A tryptophan in a helix of holo-[acyl-carrier-protein] synthase was the most distinctive residue of the site studied here, which also held acidic, basic and aliphatic side chains. This bacterial enzyme was the target, and the binder was a nanobody of 116 residues.

Target sequence: MDILGHGIDVIDIGRIGKLMAGSEDFLSGWFTSRELAALEARGSQSRVVGGRIAAKEAVAKALGSGFAGEVSWQDIEIPATNAGAPTVELSGGAAELARSLGITKFVVSISHSRTVAVASAIAVGSTTAIPSQRT

Starting nanobody: QVQLQESGGGLVQPGGSLRLSCAASGDILGMYIIGWYRQSPGKQRELVATISDGDLTFHVYSVKGRFTISRENAKNAWYLQMNSLKPEDTGVYYCHAMTEDMADSWGQGTQVTVSS

This is the structural model for those sequences.
Amino acid sequence: MDILGHGIDVIDIGRIGKLMAGSEDFLSGWFTSRELAALEARGSQSRVVGGRIAAKEAVAKALGSGFAGEVSWQDIEIPATNAGAPTVELSGGAAELARSLGITKFVVSISHSRTVAVASAIAVGSTTAIPSQRT
Amino acid sequence: QVQLQESGGGLVQPGGSLRLSCAASGDILGMYIIGWYRQSPGKQRELVATISDGDLTFHVYSVKGRFTISRENAKNAWYLQMNSLKPEDTGVYYCHAMTEDMADSWGQGTQVTVSS
Repeated sequence: MDILGHGIDVIDIGRIGKLMAGSEDFLSGWFTSRELAALEARGSQSRVVGGRIAAKEAVAKALGSGFAGEVSWQDIEIPATNAGAPTVELSGGAAELARSLGITKFVVSISHSRTVAVASAIAVGSTTAIPSQRT
Repeated sequence: QVQLQESGGGLVQPGGSLRLSCAASGDILGMYIIGWYRQSPGKQRELVATISDGDLTFHVYSVKGRFTISRENAKNAWYLQMNSLKPEDTGVYYCHAMTEDMADSWGQGTQVTVSS
């Protein structure tokens, strides 16, 4: 089992409040229907929304930069478990990229204060093709 | 403060394509979210697409699959590729940037008109 990537993101909770107030479609474009249902059950508070956004950003950073294809917010889903710990489910371009890198799962942690939310993501898997001597 | 300048708007027939560009006067690497809004006649300005620091994109449902946002950090620019244009896409398109601590920055707008 190898660590294949790491990402971290910090987001201003007040800024999330501004974004939510500025567009009716904000949440529905960034979150899947399953994620929206979970957020509504928790009151759709800026703190919770911000933590999920930070988690998606952290996962994206752990996948790396320079995506060959498009990766959207909805391609990275952070559903809650019955134990309450965040998990990561990938689809579309995010899933294809993770597969190509040998990533099999993400370990994600989310925390917040009154003013900021932070998330970290560790990409875990195994390299099936160790990069050969390149030159 | 960062100044934004749009280009690439114009008149196009339904089904056509346009590429909008936004040039920023400053370094966009310090911006958390950058994107595009539009305003149709008689309506409020609405979000069209964003791209985050981590390269995650969002497109509103009405343009998803037809429009693609991208950015080019080395040029302090971002783009909106608009394909399969419909008359309801007509409006003034504004580029937008938001830093973690600062107020919004807006461009002056560029007109997009889709008509036969």

All structures were computed, and each effect was inferred by comparing predicted interfaces, with nothing measured. Numbering runs sequentially along each chain, without an antibody scheme, and residues are the binder's unless assigned to the target. At the start, CDR2 lay against that tryptophan, target W73, while CDR1 reached target D9, I11 and W30, and CDR3 met target R15. Each mutant was built on, and compared with, the best design so far, called the working design.

Through D53→S/M98→W, the first mutant gained predicted affinity. In CDR2, D53 had formed a salt bridge with target K61, whereas serine only grazed target D9, E57 and K61. In CDR3, tryptophan kept the methionine's contact with target R15 and also reached target L19. Either the added hydrophobic surface or the removal of an acid near two target carboxylates could have outweighed the lost bridge. This became the working design.

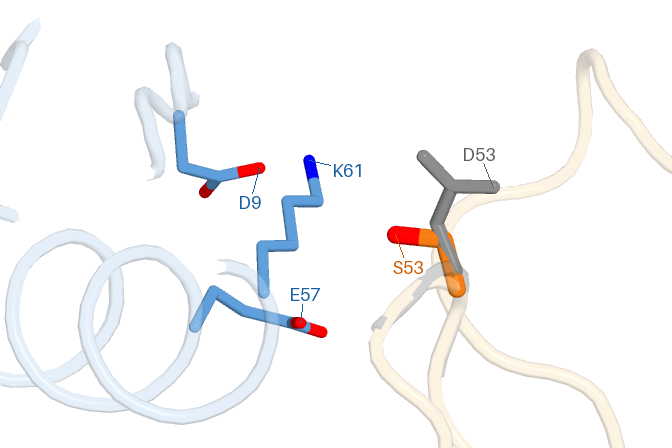
D53→S near target D9, E57 and K61, with the old side chain gray, the new one orange and target residues blue. Each close-up shows one of several predicted models, with close polar atoms joined by dashes; the text goes by what most predictions agree on, which may be fewer bonds.

With G54→K/L56→Y in CDR2, binding would probably be severely compromised. The backbone of G54 had hydrogen-bonded to target E57, and L56 had nestled among target K56, A60, V71, W73 and I76. The mutant could not be placed reliably, so crowding by the larger side chains was only a possible explanation.

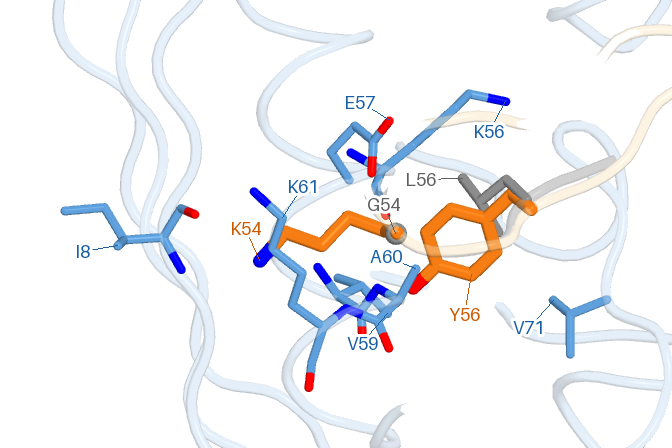
G54→K/L56→Y laid onto the earlier pose, near target E57, A60, K61 and V71.

Taken as a pair, L56→F/A103→W appeared to disfavor predicted binding strongly, and no dependable pose emerged. A103 in CDR3 had scarcely met target R15, while L56 was closely surrounded. A rigid ring may have suited that pocket poorly, although the new tryptophan could also have interfered.

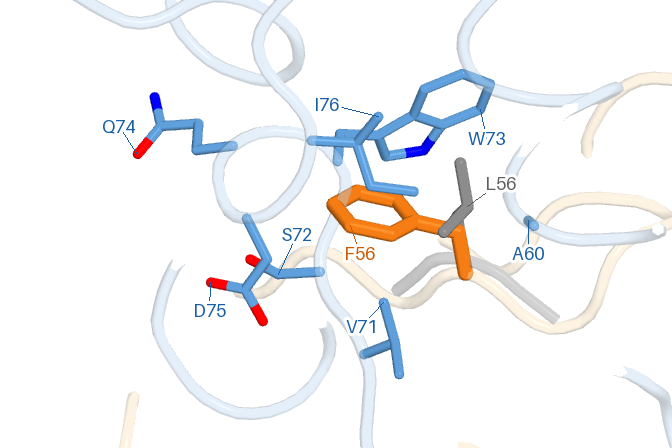
L56→F laid onto the earlier pose, near target A60, V71, W73 and I76.

When the binder was modified through Y32→R/T57→N, its predicted affinity fell sharply and its position became uncertain. Y32 in CDR1 had hydrogen-bonded to target D9 and rested against target I11 and I53. T57 in CDR2 had bonded to target E70 and paired its backbone with target V71 and W73. Arginine might have complemented the aspartate, but it offered no aromatic face for the isoleucines.

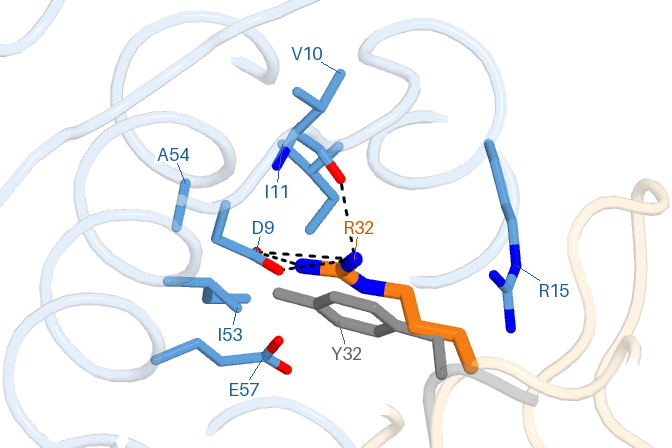
Y32→R beside target D9, I11, I53 and E57.

If T57→P/A103→S were introduced, binding would be expected to suffer greatly. No credible complex was obtained. Proline lacks both an amide hydrogen and a hydroxyl, so it plausibly disturbed the hydrogen bonds of T57 to target E70, V71 and W73. The peripheral A103 had less to lose, though its part was not isolated.

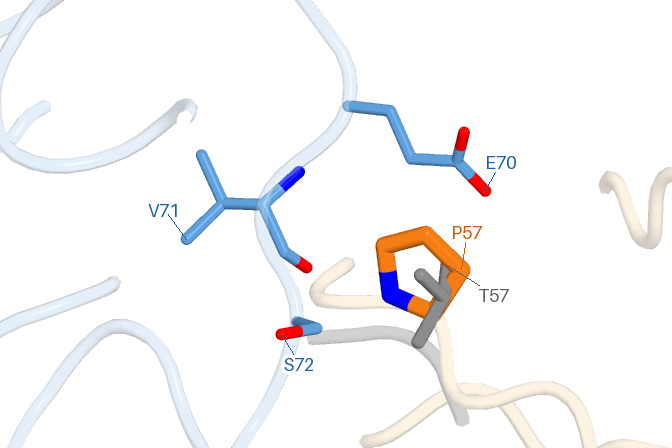
T57→P laid onto the earlier pose, beside target E70, V71 and S72.

Together, G54→M/D104→P appeared highly unfavorable to predicted binding and left the pose unresolved. D104 in CDR3 had made a salt bridge with target R15, which proline could not supply. Methionine also put a long side chain where the glycine backbone approached target E57.

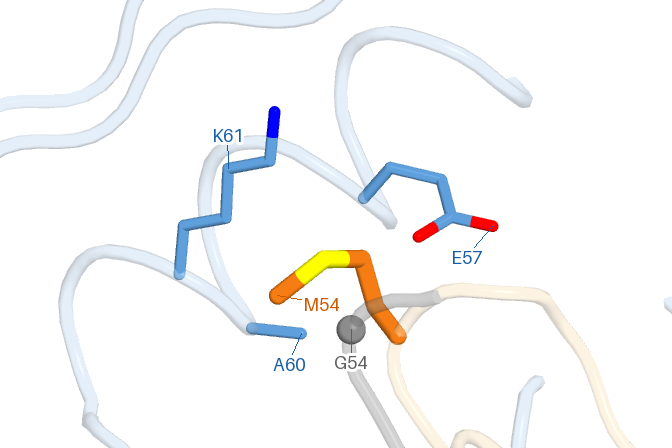
G54→M near target E57, A60 and K61.

The changes G54→P/T99→I brought a steep fall in predicted affinity, again without a trustworthy pose. T99 in CDR3 had only brushed target R15. Proline restricts the backbone and cannot donate a hydrogen bond, so it may have broken the link from position 54 to target E57.

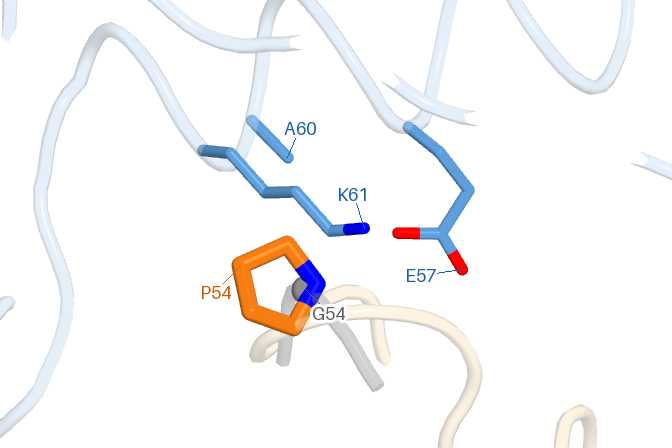
G54→P laid onto the earlier pose, near target E57, A60 and K61.

A binder carrying F58→L/A103→N would probably bind far less well. F58 in CDR2 had leaned on target G29, and A103 lay at the margin of target R15. These modest contacts did not explain why no convincing pose was found.

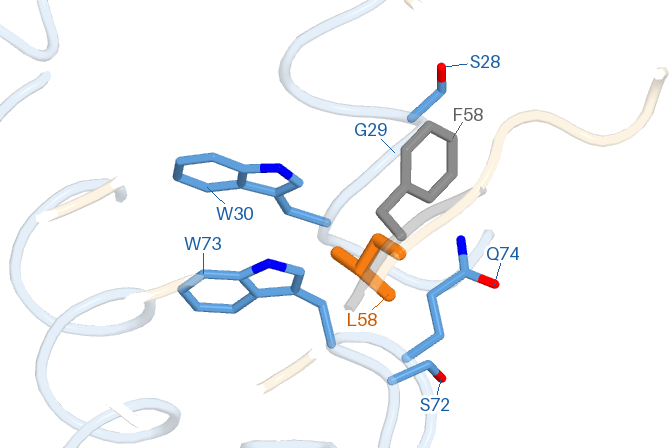
F58→L laid onto the earlier pose, near target G29, W30 and W73.

Considered jointly, F58→G/M102→G appeared to favor predicted binding. Position 58 gave up its packing on target G29, and position 102 in CDR3 lost its packing on target D12 and R15 and a backbone bond to R15. The binder shifted, and T57 lost hold of target E70, but T50 gained a hydrogen bond to target W73, D55 met target A68 and W98 reached target I11. Removing bulk may have allowed a better seating. This became the working design.

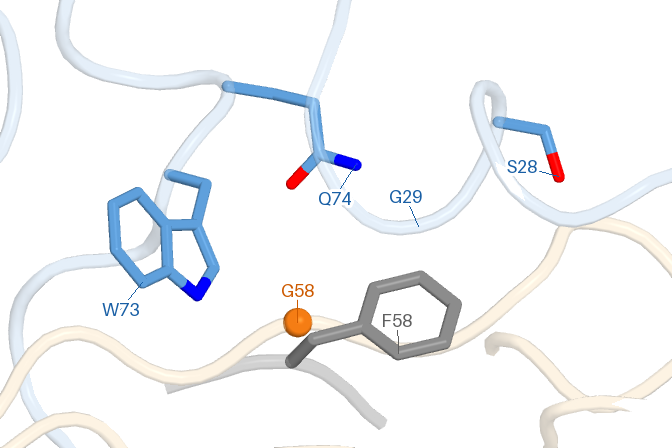
F58→G near target S28, G29, W73 and Q74.

Through G54→A/W98→M, the predicted affinity rose further. Alanine kept the backbone bond to target E57 and added a methyl group against target A60, suggesting room for a small side chain. The restored methionine touched only target R15, whereas tryptophan had also covered target I11, I16 and L19. Elsewhere, D55 left target F67 and A68, while Y32, D104 and framework W106 gained packing on target E57, R15 and L19, respectively. Tryptophan was thus dispensable in this setting, and the mutant became the working design.

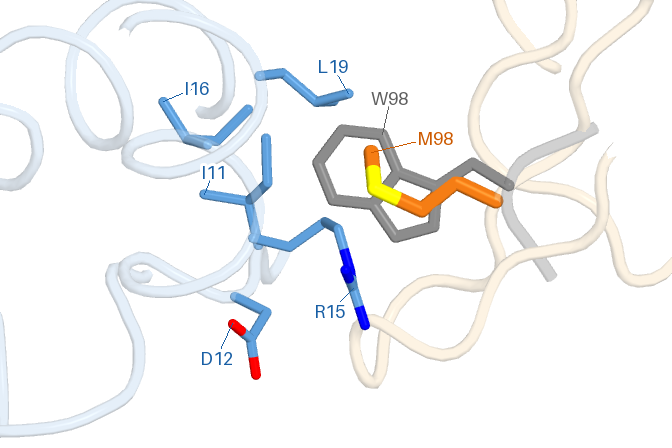
W98→M near target I11, R15, I16 and L19.

Were T50→R/E100→N made, binding would probably be much weaker. In CDR2, arginine lay against target F26, W30 and W73 but lost the threonine's hydrogen bond to W73. In CDR3, asparagine made no lasting contact, relieving the repulsion between E100 and target D9 but forfeiting a salt bridge with target K61. Framework Y37 and L47 also left target L19 and F26. Both the lost bridge and a charge among aromatic rings may have been costly.

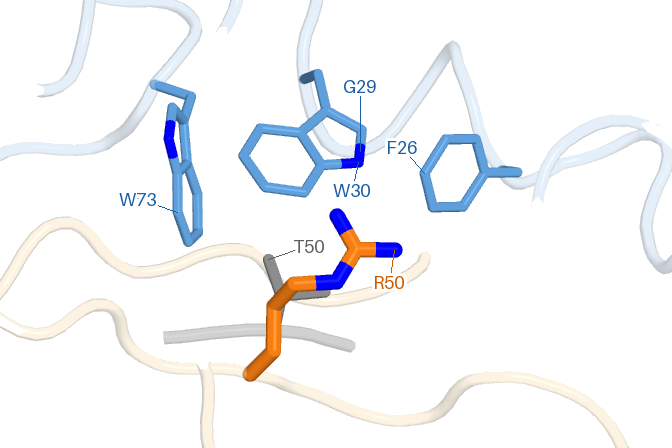
T50→R near target F26, G29, W30 and W73.

As a pair, S52→P/H59→N in CDR2 appeared strongly detrimental to predicted binding, and the binder could not be positioned with confidence. S52 had hydrogen-bonded to target E57 and touched target W73, whereas H59 by then only skirted target S28, G29 and E70. Losing the hydroxyl and constraining the loop seemed the likelier cause.

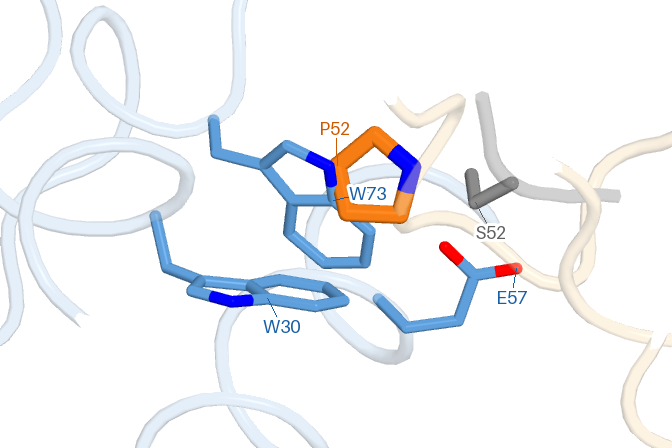
S52→P laid onto the earlier pose, near target W30, E57 and W73.

Modification through I33→W/H96→V lowered the predicted affinity. In CDR1, tryptophan exchanged the isoleucine's contact with target W30 for target L19, I53 and W73, while in CDR3 valine lost the histidine's faint contact with target L19. The bond from T50 to target W73 disappeared, as did the packing of Y32 on target E57 and Y37 on target L19. The large ring may have gained its contacts at its neighbors' expense.

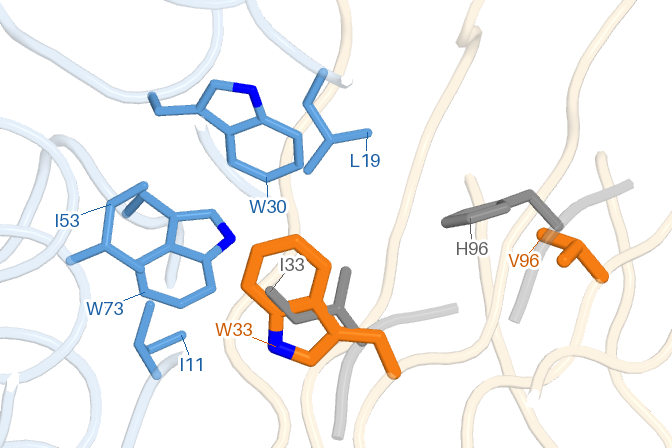
I33→W/H96→V near target L19, W30, I53 and W73.

With S53→H/L56→Y, binding would be expected to weaken greatly. S53 had by now acquired a hydrogen bond to target E57, which histidine traded for the backbone of target V10 and packing on target I11. Tyrosine lay against target E57, K61, F67 and W73, abandoning most of the leucine's pocket. The binder shifted, drawing Y32 away from target D9 and I11 toward target D12 and R15, consistent with side chains too large for the earlier seating.

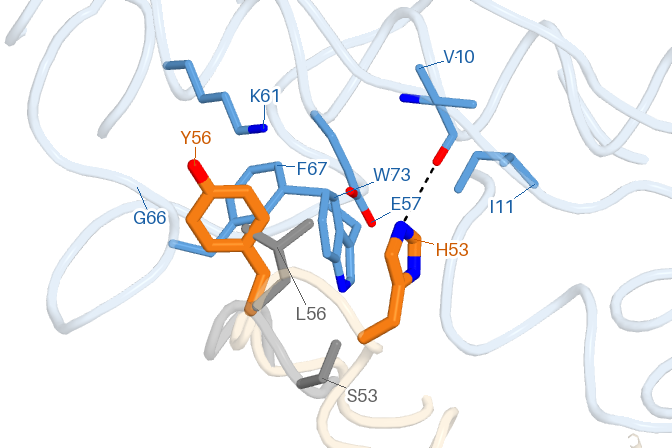
S53→H/L56→Y near target V10, I11, E57, K61, F67 and W73, with the old binder laid onto the new pose.

In combination, Y32→E/G58→F appeared to disfavor predicted binding heavily. Glutamate formed a salt bridge with target R15, but it gave up the tyrosine's packing and placed a negative charge beside target D9, a former hydrogen-bond partner. Phenylalanine returned to target G29, and in the shifted pose T50 lost target W30 and W73. Charge repulsion and restored bulk could each have contributed.

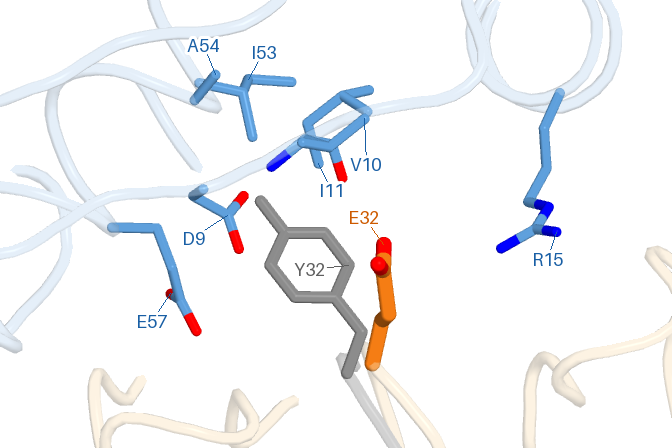
Y32→E near target D9, I11, R15 and E57.

Through L56→I/D104→F, the binder lost much of its predicted affinity, along with any reliable pose. Phenylalanine could not renew the salt bridge to target R15. Isoleucine is as hydrophobic as leucine but branches closer to the backbone, which may have mattered in the pocket beside target W73.

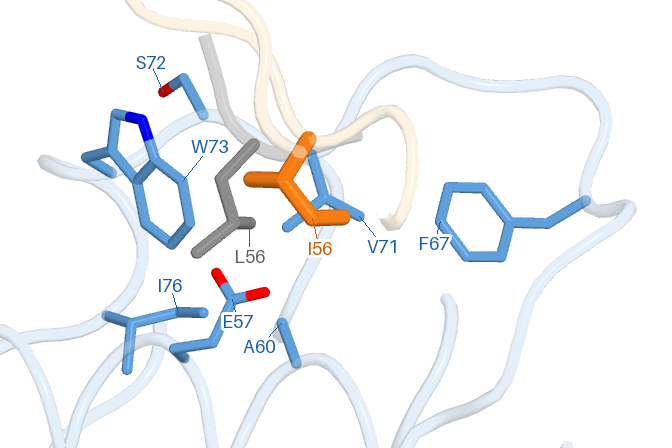
L56→I near target A60, V71, W73 and I76.

If Y32→D/L56→T were made, binding would probably be badly impaired. Aspartate found no stable partner where tyrosine had engaged target D9, I11 and E57. Threonine retained target V71, S72 and W73 but no longer reached target K56, A60 or I76, suggesting an underfilled pocket. S53 and A54 both lost their bonds to target E57, and framework E46 came near the like charge of target D25.

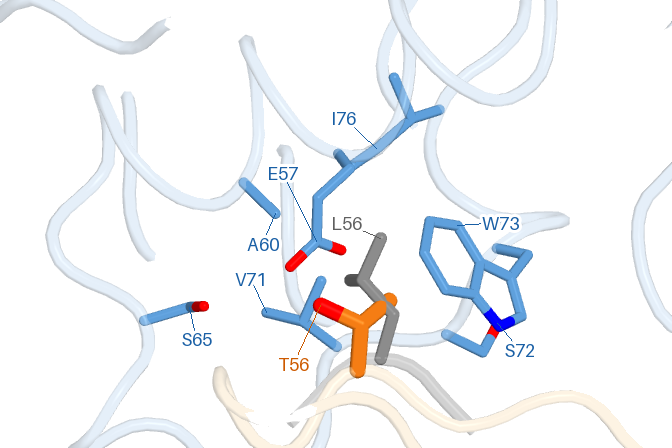
L56→T near target A60, V71, S72, W73 and I76.

Taken together, S52→R/G102→Q appeared to weaken predicted binding considerably. Arginine replaced the serine's hydrogen bond to target E57 with a salt bridge to target D9 and a bond to the backbone of target V10. Glutamine packed on target R15, but the backbone bond that G102 had by then formed with R15 moved to target K18. The pose shifted and Y32 lost target D9 and E57, so the new contacts seemingly came at the cost of established ones.

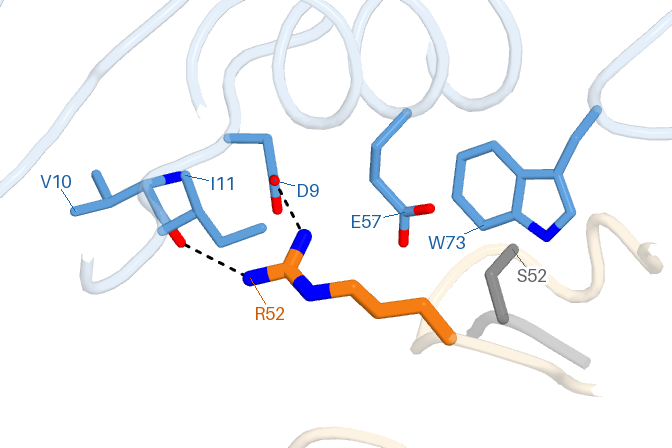
S52→R near target D9, V10, I11, E57 and W73.

The best design overall was therefore the tenth mutant, which differed from the start by D53→S/G54→A/F58→G/M102→G. Its modelled interface was confident, and it was predicted to bind far better than the starting nanobody.

Final sequence: QVQLQESGGGLVQPGGSLRLSCAASGDILGMYIIGWYRQSPGKQRELVATISSADLTGHVYSVKGRFTISRENAKNAWYLQMNSLKPEDTGVYYCHAMTEDGADSWGQGTQVTVSS

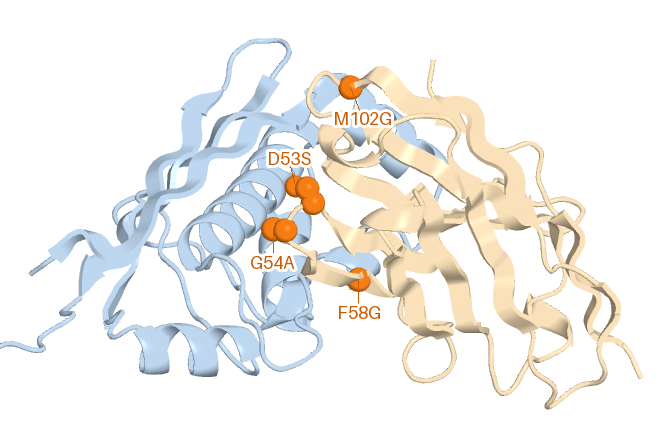
The final complex, with the target pale blue, the binder pale orange and side chains differing from the start as orange spheres.

Because changes came in pairs, preferences at single positions remained inferences. The predictions favored a compact CDR2, with leucine at 56 filling the pocket lined by target A60, V71, W73 and I76, and threonine at 57 pairing with the adjacent target backbone. They favored small hydroxyl-bearing residues at 50, 52 and 53 for hydrogen bonds to target W73 and E57, alanine at 54, and glycine at 58 and 102. Around this core, they favored tyrosine at 32 against target D9 and I11, isoleucine at 33 against target W30, and acids at 100 and 104 opposite target K61 and R15. They disfavored mutants with proline or added bulk in CDR2, a charge at 32, or an aromatic or β-branched residue at 56. On this target, new contacts were seldom predicted to pay when they displaced those already in place.